# Designing a minibinder against an EthD family reductase

Target, an EthD family reductase: MYCMTVEYPKTDNSTFDYDYFRDHHVPLCVHLFADHGYVGAVMRSHGGKKPGAGDLNWVAIDLLFESKDKLQEALAGGGAEVSADVPNYTNVKPHMSFSEVTLYLV

Starting binder: SEARKEFLLDVKDFFAEFFLEMLEEEVEEYREARAEAGEDPESEDVEDELEALIERYKRLAEKFLENFEEVFEERFNA

Every structure and effect described here is a computed prediction, and none rests on a measurement.

## Aromatic positions and their neighbors

What do the binder replacements F7M and E25N, both in helix 1, do? Together they are predicted to be neutral, so the starting design remains the incumbent, the best design so far. M7 still lies against target V86 and P87 but trades K93 and P94 for N91 and V92. Binder D10 loses its salt bridge to target K93, while position 25 has little contact to lose.

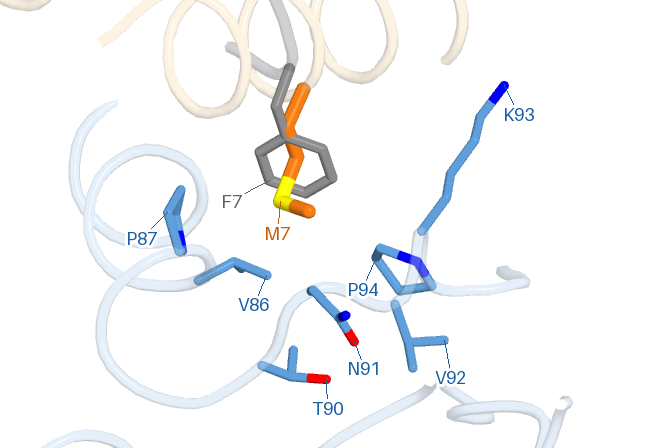
F7M is shown near target V86, P87 and T90 to P94, with the old side chain gray, the new one orange and target residues blue. The close-ups each come from a single predicted structure, whose polar contacts are dashed; a bond that most other predictions lack is treated as absent in the text.

How do F15M in helix 1 and F64Y in helix 2 fare? Predicted binding is stronger, and this variant becomes the incumbent. The flexible M15 keeps target M96 and also reaches L75. Y64 stays on target G79, shifts from A76 to A80 and hydrogen bonds to S83, which phenylalanine's side chain cannot do. Either replacement could account for the gain.

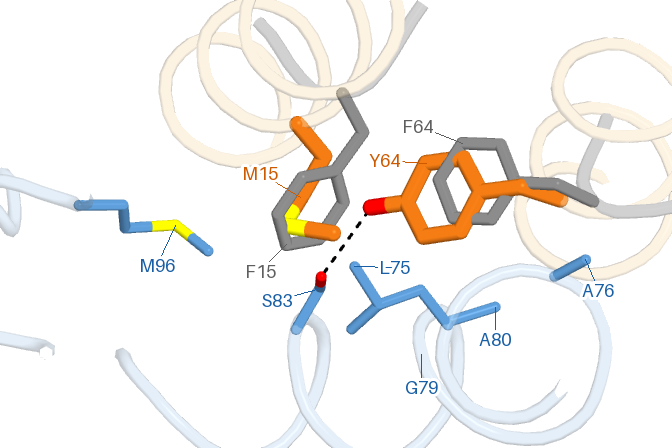
F64Y and F15M are shown with target L75, A76, G79, A80, S83 and M96.

What follows from L60R in helix 2? It is predicted to diminish binding and is dropped. Arginine keeps leucine's contacts with target Q72 and A76, reaches E73, and adds a salt bridge to D69 and a hydrogen bond to Q72. Binder R56, however, loses its own bond to Q72, so the two arginines may compete for the same partners.

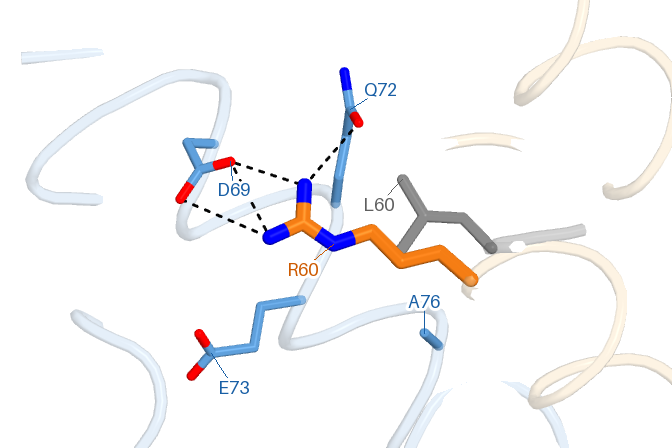
L60R is shown with target D69, Q72, E73 and A76.

What if M22Q in helix 1 joins L60W, Y64H and F68G in helix 2? Predicted binding is much weaker, and the incumbent stays. The variant cannot be placed reliably on the target, so its contacts are unknown. The original residues cover target Q72, A76, G79, A80, S83 and F98. Reshaping so much surface may spoil the fit, and glycine tends to destabilize helices.

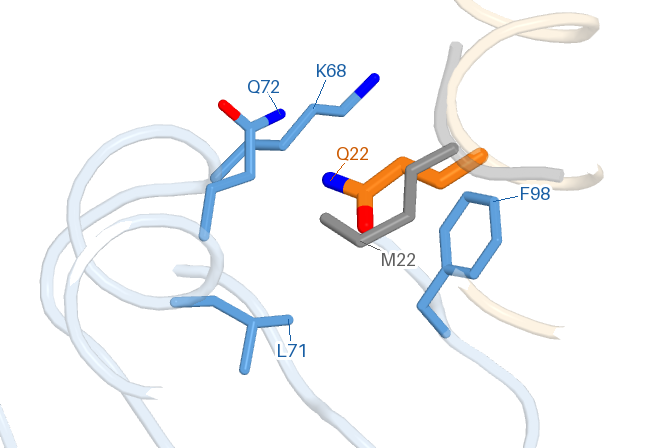
M22Q, laid onto the earlier design's pose, is shown with target K68, L71, Q72 and F98.

How does the binder respond to E21P, E26R and F68M? The set is predicted to be strongly deleterious and is discarded. In the incumbent, E21 only grazes the target, E26 hydrogen bonds to target Q72, and F68 rests on S83. No dependable complex emerges for the variant. Proline inside helix 1 is a plausible cause, since it interrupts backbone hydrogen bonding, but it is not tested alone.

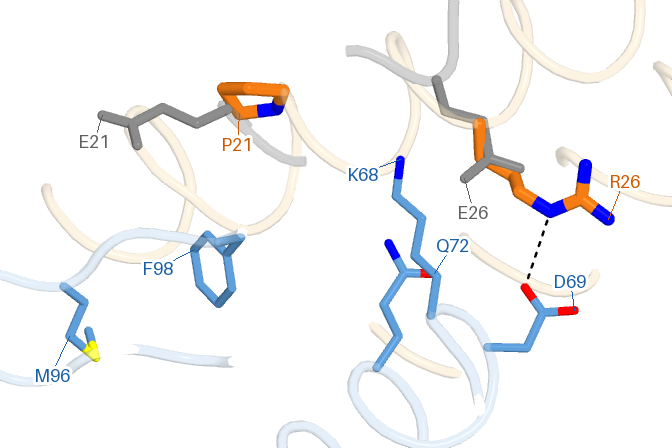
E26R and E21P are shown with target K68, D69, Q72, M96 and F98.

What does L8Y do near the start of helix 1? Predicted binding is weaker, so L8 stays. Leucine sits against target A84 and P87, whereas tyrosine meets S83 and A84. Binder F7 also loses target N91, and binder F18 loses target M4 and S97, suggesting that the larger ring shifts the helix.

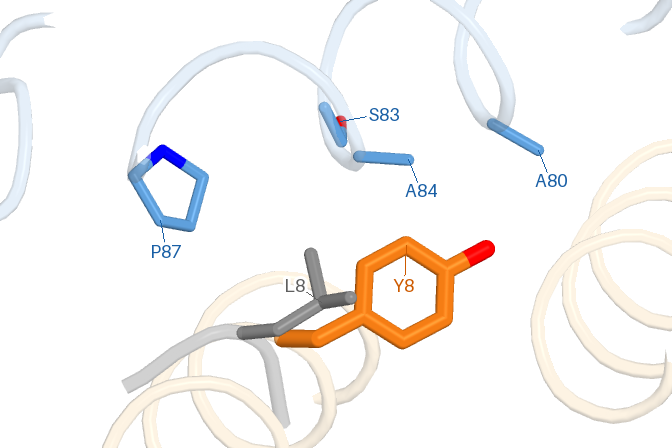
L8Y is shown with target A80, S83, A84 and P87.

## Polar positions along helix 2

Does R56H change anything? It is predicted to be neutral and is not kept. Arginine's salt bridge to target D69 and hydrogen bond to Q72 give way to a histidine hydrogen bond to D69. A new salt bridge between binder E26 and target K68 may compensate.

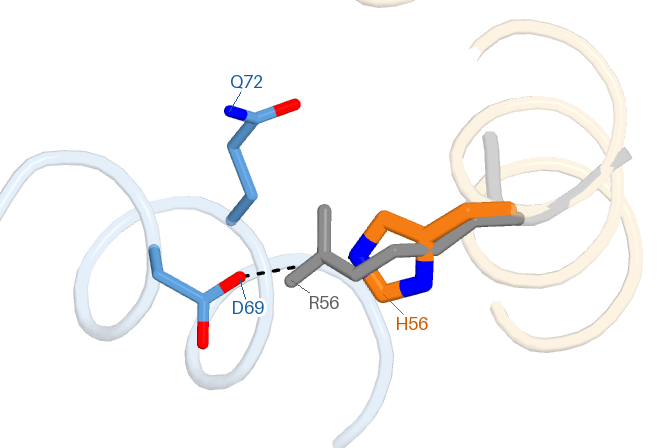
R56H is shown with target D69 and Q72.

What about N67S? This replacement is predicted to diminish binding, and N67 remains. Asparagine hydrogen bonds to the backbone of target A76, while serine only brushes A76 and A80. The shorter side chain probably cannot span the gap in this design.

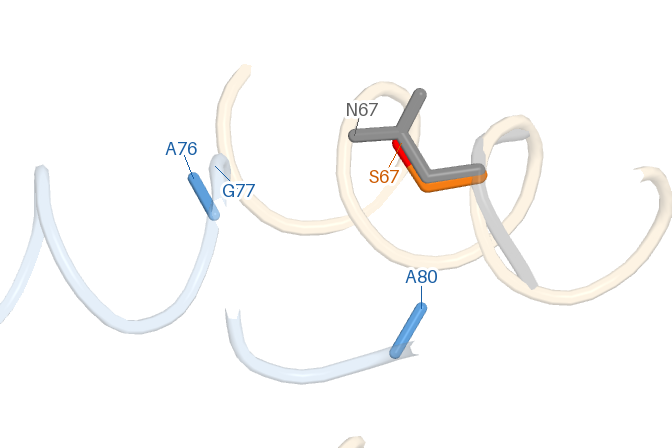
N67S is shown with target A76, G77 and A80.

What happens when Y64W accompanies D10K and F18M in helix 1? Predicted binding is far weaker, and the variant, whose placement is uncertain, is set aside. D10K puts a positive charge where aspartate pairs with target K93. Y64W enlarges a ring that fits against target G79 and A80, and F18M removes a ring from the target's strands. Charge repulsion and crowding are both possible explanations.

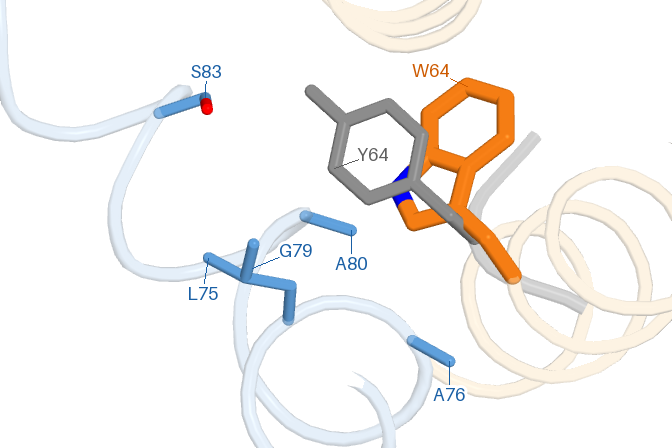
Y64W is shown with target L75, A76, G79, A80 and S83.

How do N67D and R75F fare together? They are predicted to be strongly deleterious, and neither is kept. Binder N67 and R75 hydrogen bond to the backbone of target A76 and A84, respectively. Neither new side chain can normally donate such a bond, which may matter, but there is no trustworthy model of this complex to check.

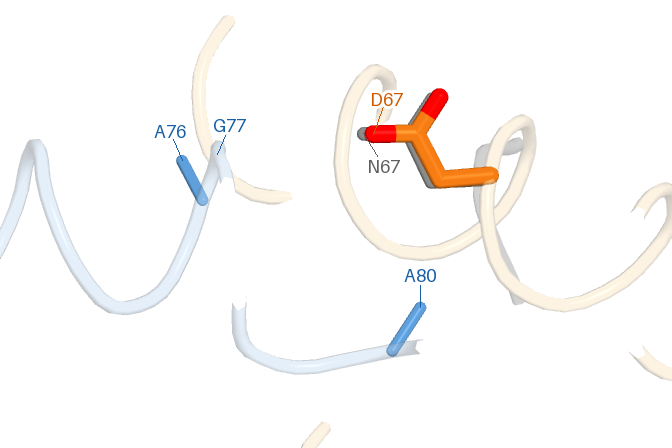
N67D is shown with target A76, G77 and A80.

## The target's strands

What does F18M do on its own? Predicted binding is about the same, and F18 stays. From the middle of helix 1, phenylalanine touches target M4, L75, M96, S97 and F98. Methionine keeps only M96 and F98, which apparently suffices. F18M alone is therefore unlikely to explain the earlier large loss alongside D10K and Y64W.

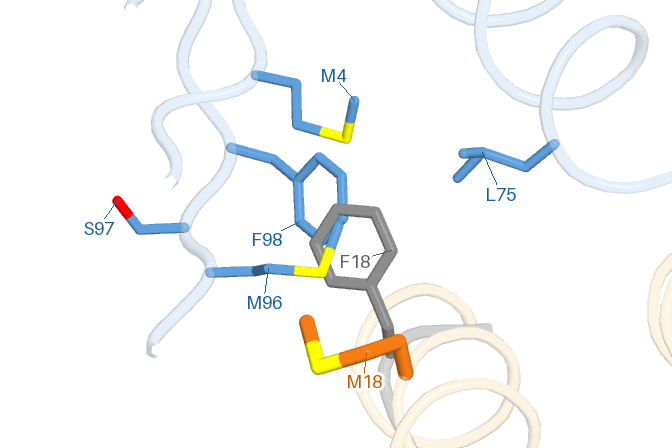
F18M is shown with target M4, L75, M96, S97 and F98.

And what of F18L combined with R4E and E21D? This helix 1 variant is predicted to be deleterious and is dropped. L18 retains only target F98, E4 keeps P87 but lacks arginine's hydrogen bond to N88, and D21 loses a faint contact with the strands. Thinner coverage of the strands may contribute, though the three effects cannot be separated.

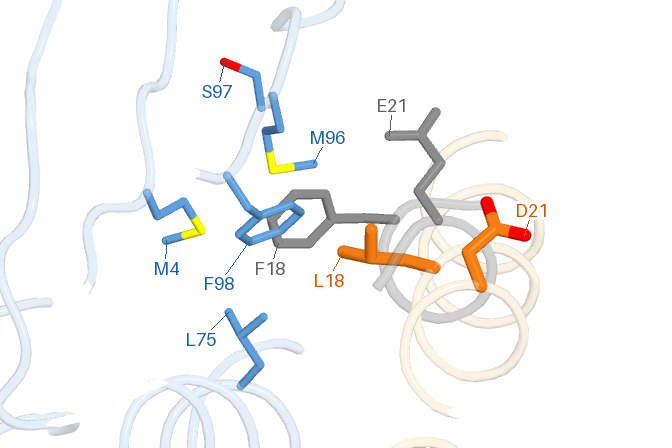
F18L and E21D are shown with target M4, L75, M96, S97 and F98.

## The edges of the interface

What comes of Y57F and V71L in helix 2? They are predicted to boost binding, and both enter the incumbent. F57 still leans on target Q72, without tyrosine's hydrogen bond. L71 settles against target A80 and E81, which valine scarcely reaches. The longer side chain may supply the gain, which comes even though binder N67 loses its bond to the target backbone.

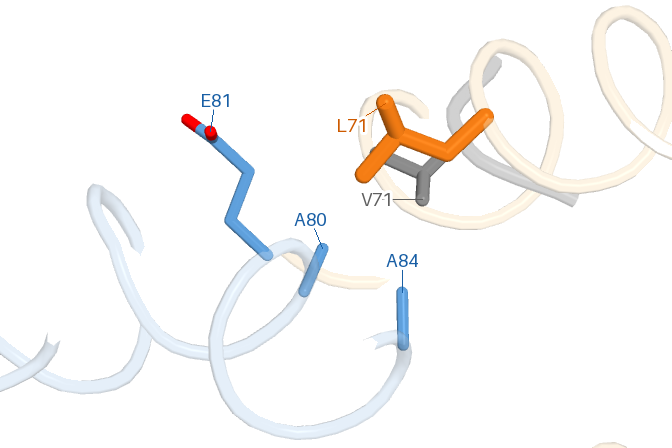
V71L is shown with target A80, E81 and A84.

What is the effect of F14S in helix 1? Predicted binding is stronger, and S14 is carried forward. Phenylalanine contacts target P94 and M96, whereas serine touches K93. Binder F7 gains target T90, V11 gains target V86, and F18 regains target M4. Removing the bulky ring may let these neighbors seat more closely.

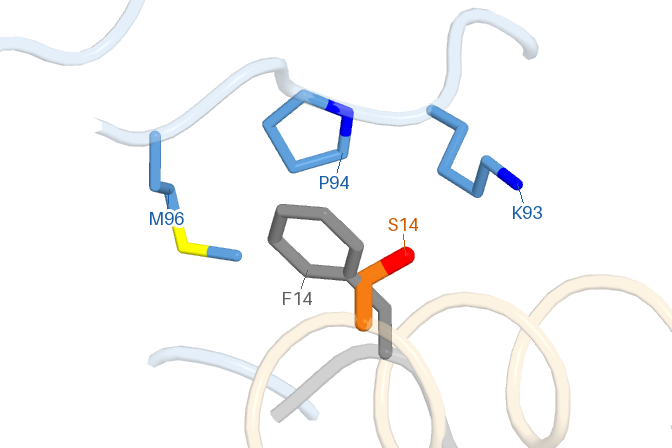
F14S is shown with target K93, P94 and M96.

Do K5Q and A16L in helix 1, with K63R in helix 2, make a difference? They are predicted to be beneficial, and the variant becomes the incumbent. Positions 5 and 16 have no lasting contact with the target before or after, and position 63 touches target A76 either way. The contacts do not explain this result.

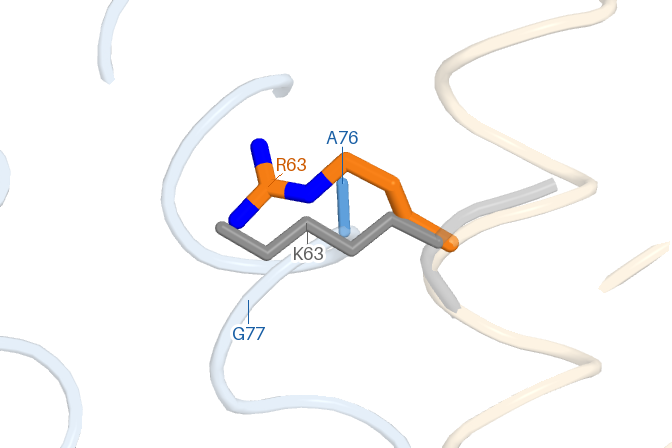
K63R is shown with target A76 and G77.

## Along the target's helices

How does the combination of F19I, L60V, Y64H and R75Y fare? It is predicted to diminish binding greatly and is rejected. I19 nearly loses target L75, and V60 keeps A76 but leaves Q72. H64 retains target A80 without the G79 contact or the S83 hydrogen bond, and Y75 lacks arginine's bond to the A84 backbone. These losses across both binder helices probably add up.

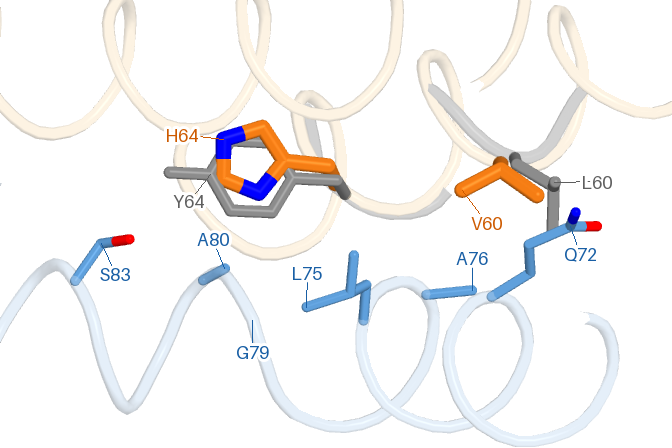
Y64H and L60V are shown with target Q72, L75, A76, G79, A80 and S83.

What about R4M, F19M and E29D in helix 1, with E62A in helix 2? Predicted binding is stronger, and all four are kept. Binder M4 holds target P87 but loses the bond to N88, and M19 preserves the contact with L75. D29 gives up the salt bridge to target K68, while position 62 stays out of contact. Binder E21 now meets target F98, and M22 gains packing and a backbone hydrogen bond with K68, which may outweigh the losses.

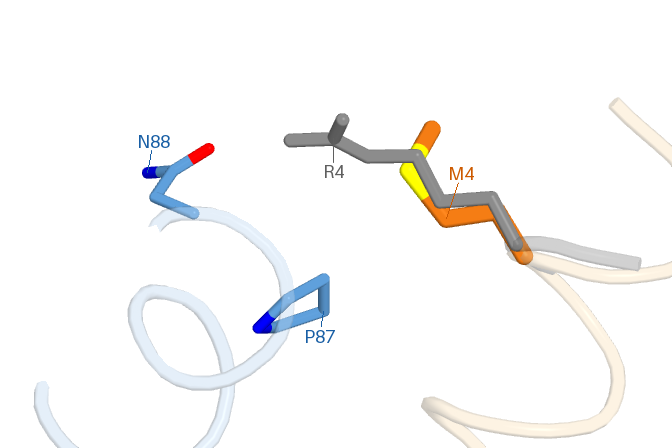
R4M is shown with target P87 and N88.

What happens with V11I and E26I in helix 1, plus I54N in helix 2? The variant is predicted to be deleterious, so the incumbent stands. I11 touches target S83 and V86, as valine does. I26 escapes the like charge of target D69 but loses the hydrogen bond to Q72, and binder M22 loses its hold on K68. Position 54 has no steady target contact, so any effect there may involve the binder's own fold.

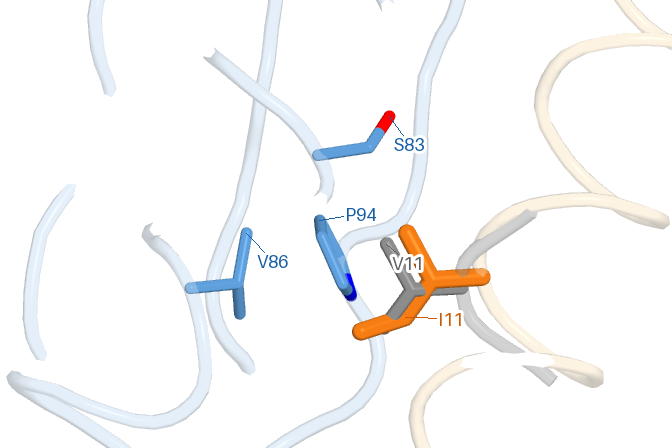
V11I is shown with target S83, V86 and P94.

What if V11I is paired with N67T instead? The pair is predicted to be neutral and is not adopted. I11 again keeps valine's partners, and T67 rests on target A80, which asparagine now only skims. Binder D10 regains its salt bridge with target K93 as S14 leaves that residue. This points toward E26I or I54N as the source of the previous loss, unless N67T masks a cost of V11I.

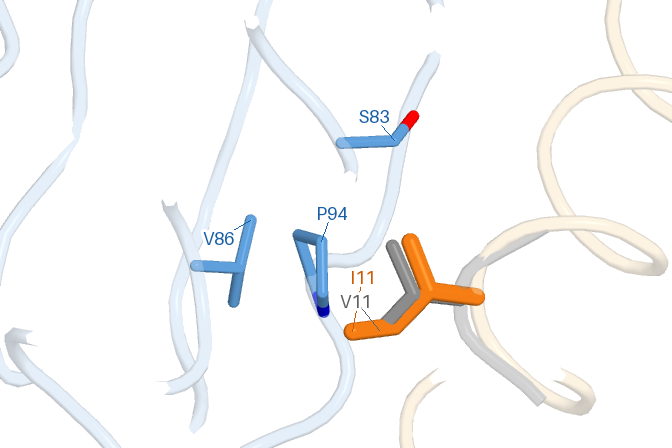
V11I is shown beside target S83, V86 and P94.

## What this target wants from a binder

The best design overall is: SEAMQEFLLDVKDSMLEFMLEMLEEEVEDYREARAEAGEDPESEDVEDELEALIERFKRLAARYLENFEELFEERFNA

It carries R4M, K5Q, F14S, F15M, A16L, F19M, E29D, Y57F, E62A, K63R, F64Y and V71L. Its predicted binding is far stronger than that of the starting design, and its interface is modelled with confidence.

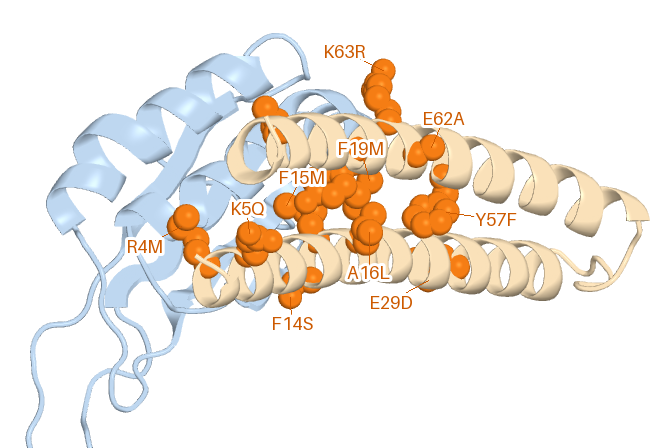
The final complex is shown with the target pale blue, the binder pale orange and the side chains that differ from the start as orange spheres.

On helix 1, the predictions favor a long, mostly hydrophobic face. Binder M4, F7, L8 and V11 cover the target surface around V86 and P87 and the following loop. Binder M15, F18, M19 and M22 cover target L75 and the nearby strand residues M96 and F98. Flexible methionines suit this patch, position 18 accepts phenylalanine or methionine, and position 14 does better with a small serine than with phenylalanine.

On helix 2, they favor leucine at 60 against target Q72 and A76, tyrosine at 64 over G79 and A80 with a hydrogen bond to S83, and leucine at 71 against A80 and E81. The last two each arrive with another replacement, so their individual value is inferred. Binder R56 and R75 flank this face with bonds to target D69 and the A84 backbone, and histidine is tolerated at 56.

The predictions argue most directly against L8Y, L60R and, where asparagine bonds to the target backbone, N67S. Combined replacements also suggest avoiding proline or glycine within the helices, histidine or tryptophan at 64, and aromatic residues at 75. Extra polar contacts do not by themselves mean stronger predicted binding, so each side chain is best judged together with its effect on its neighbors.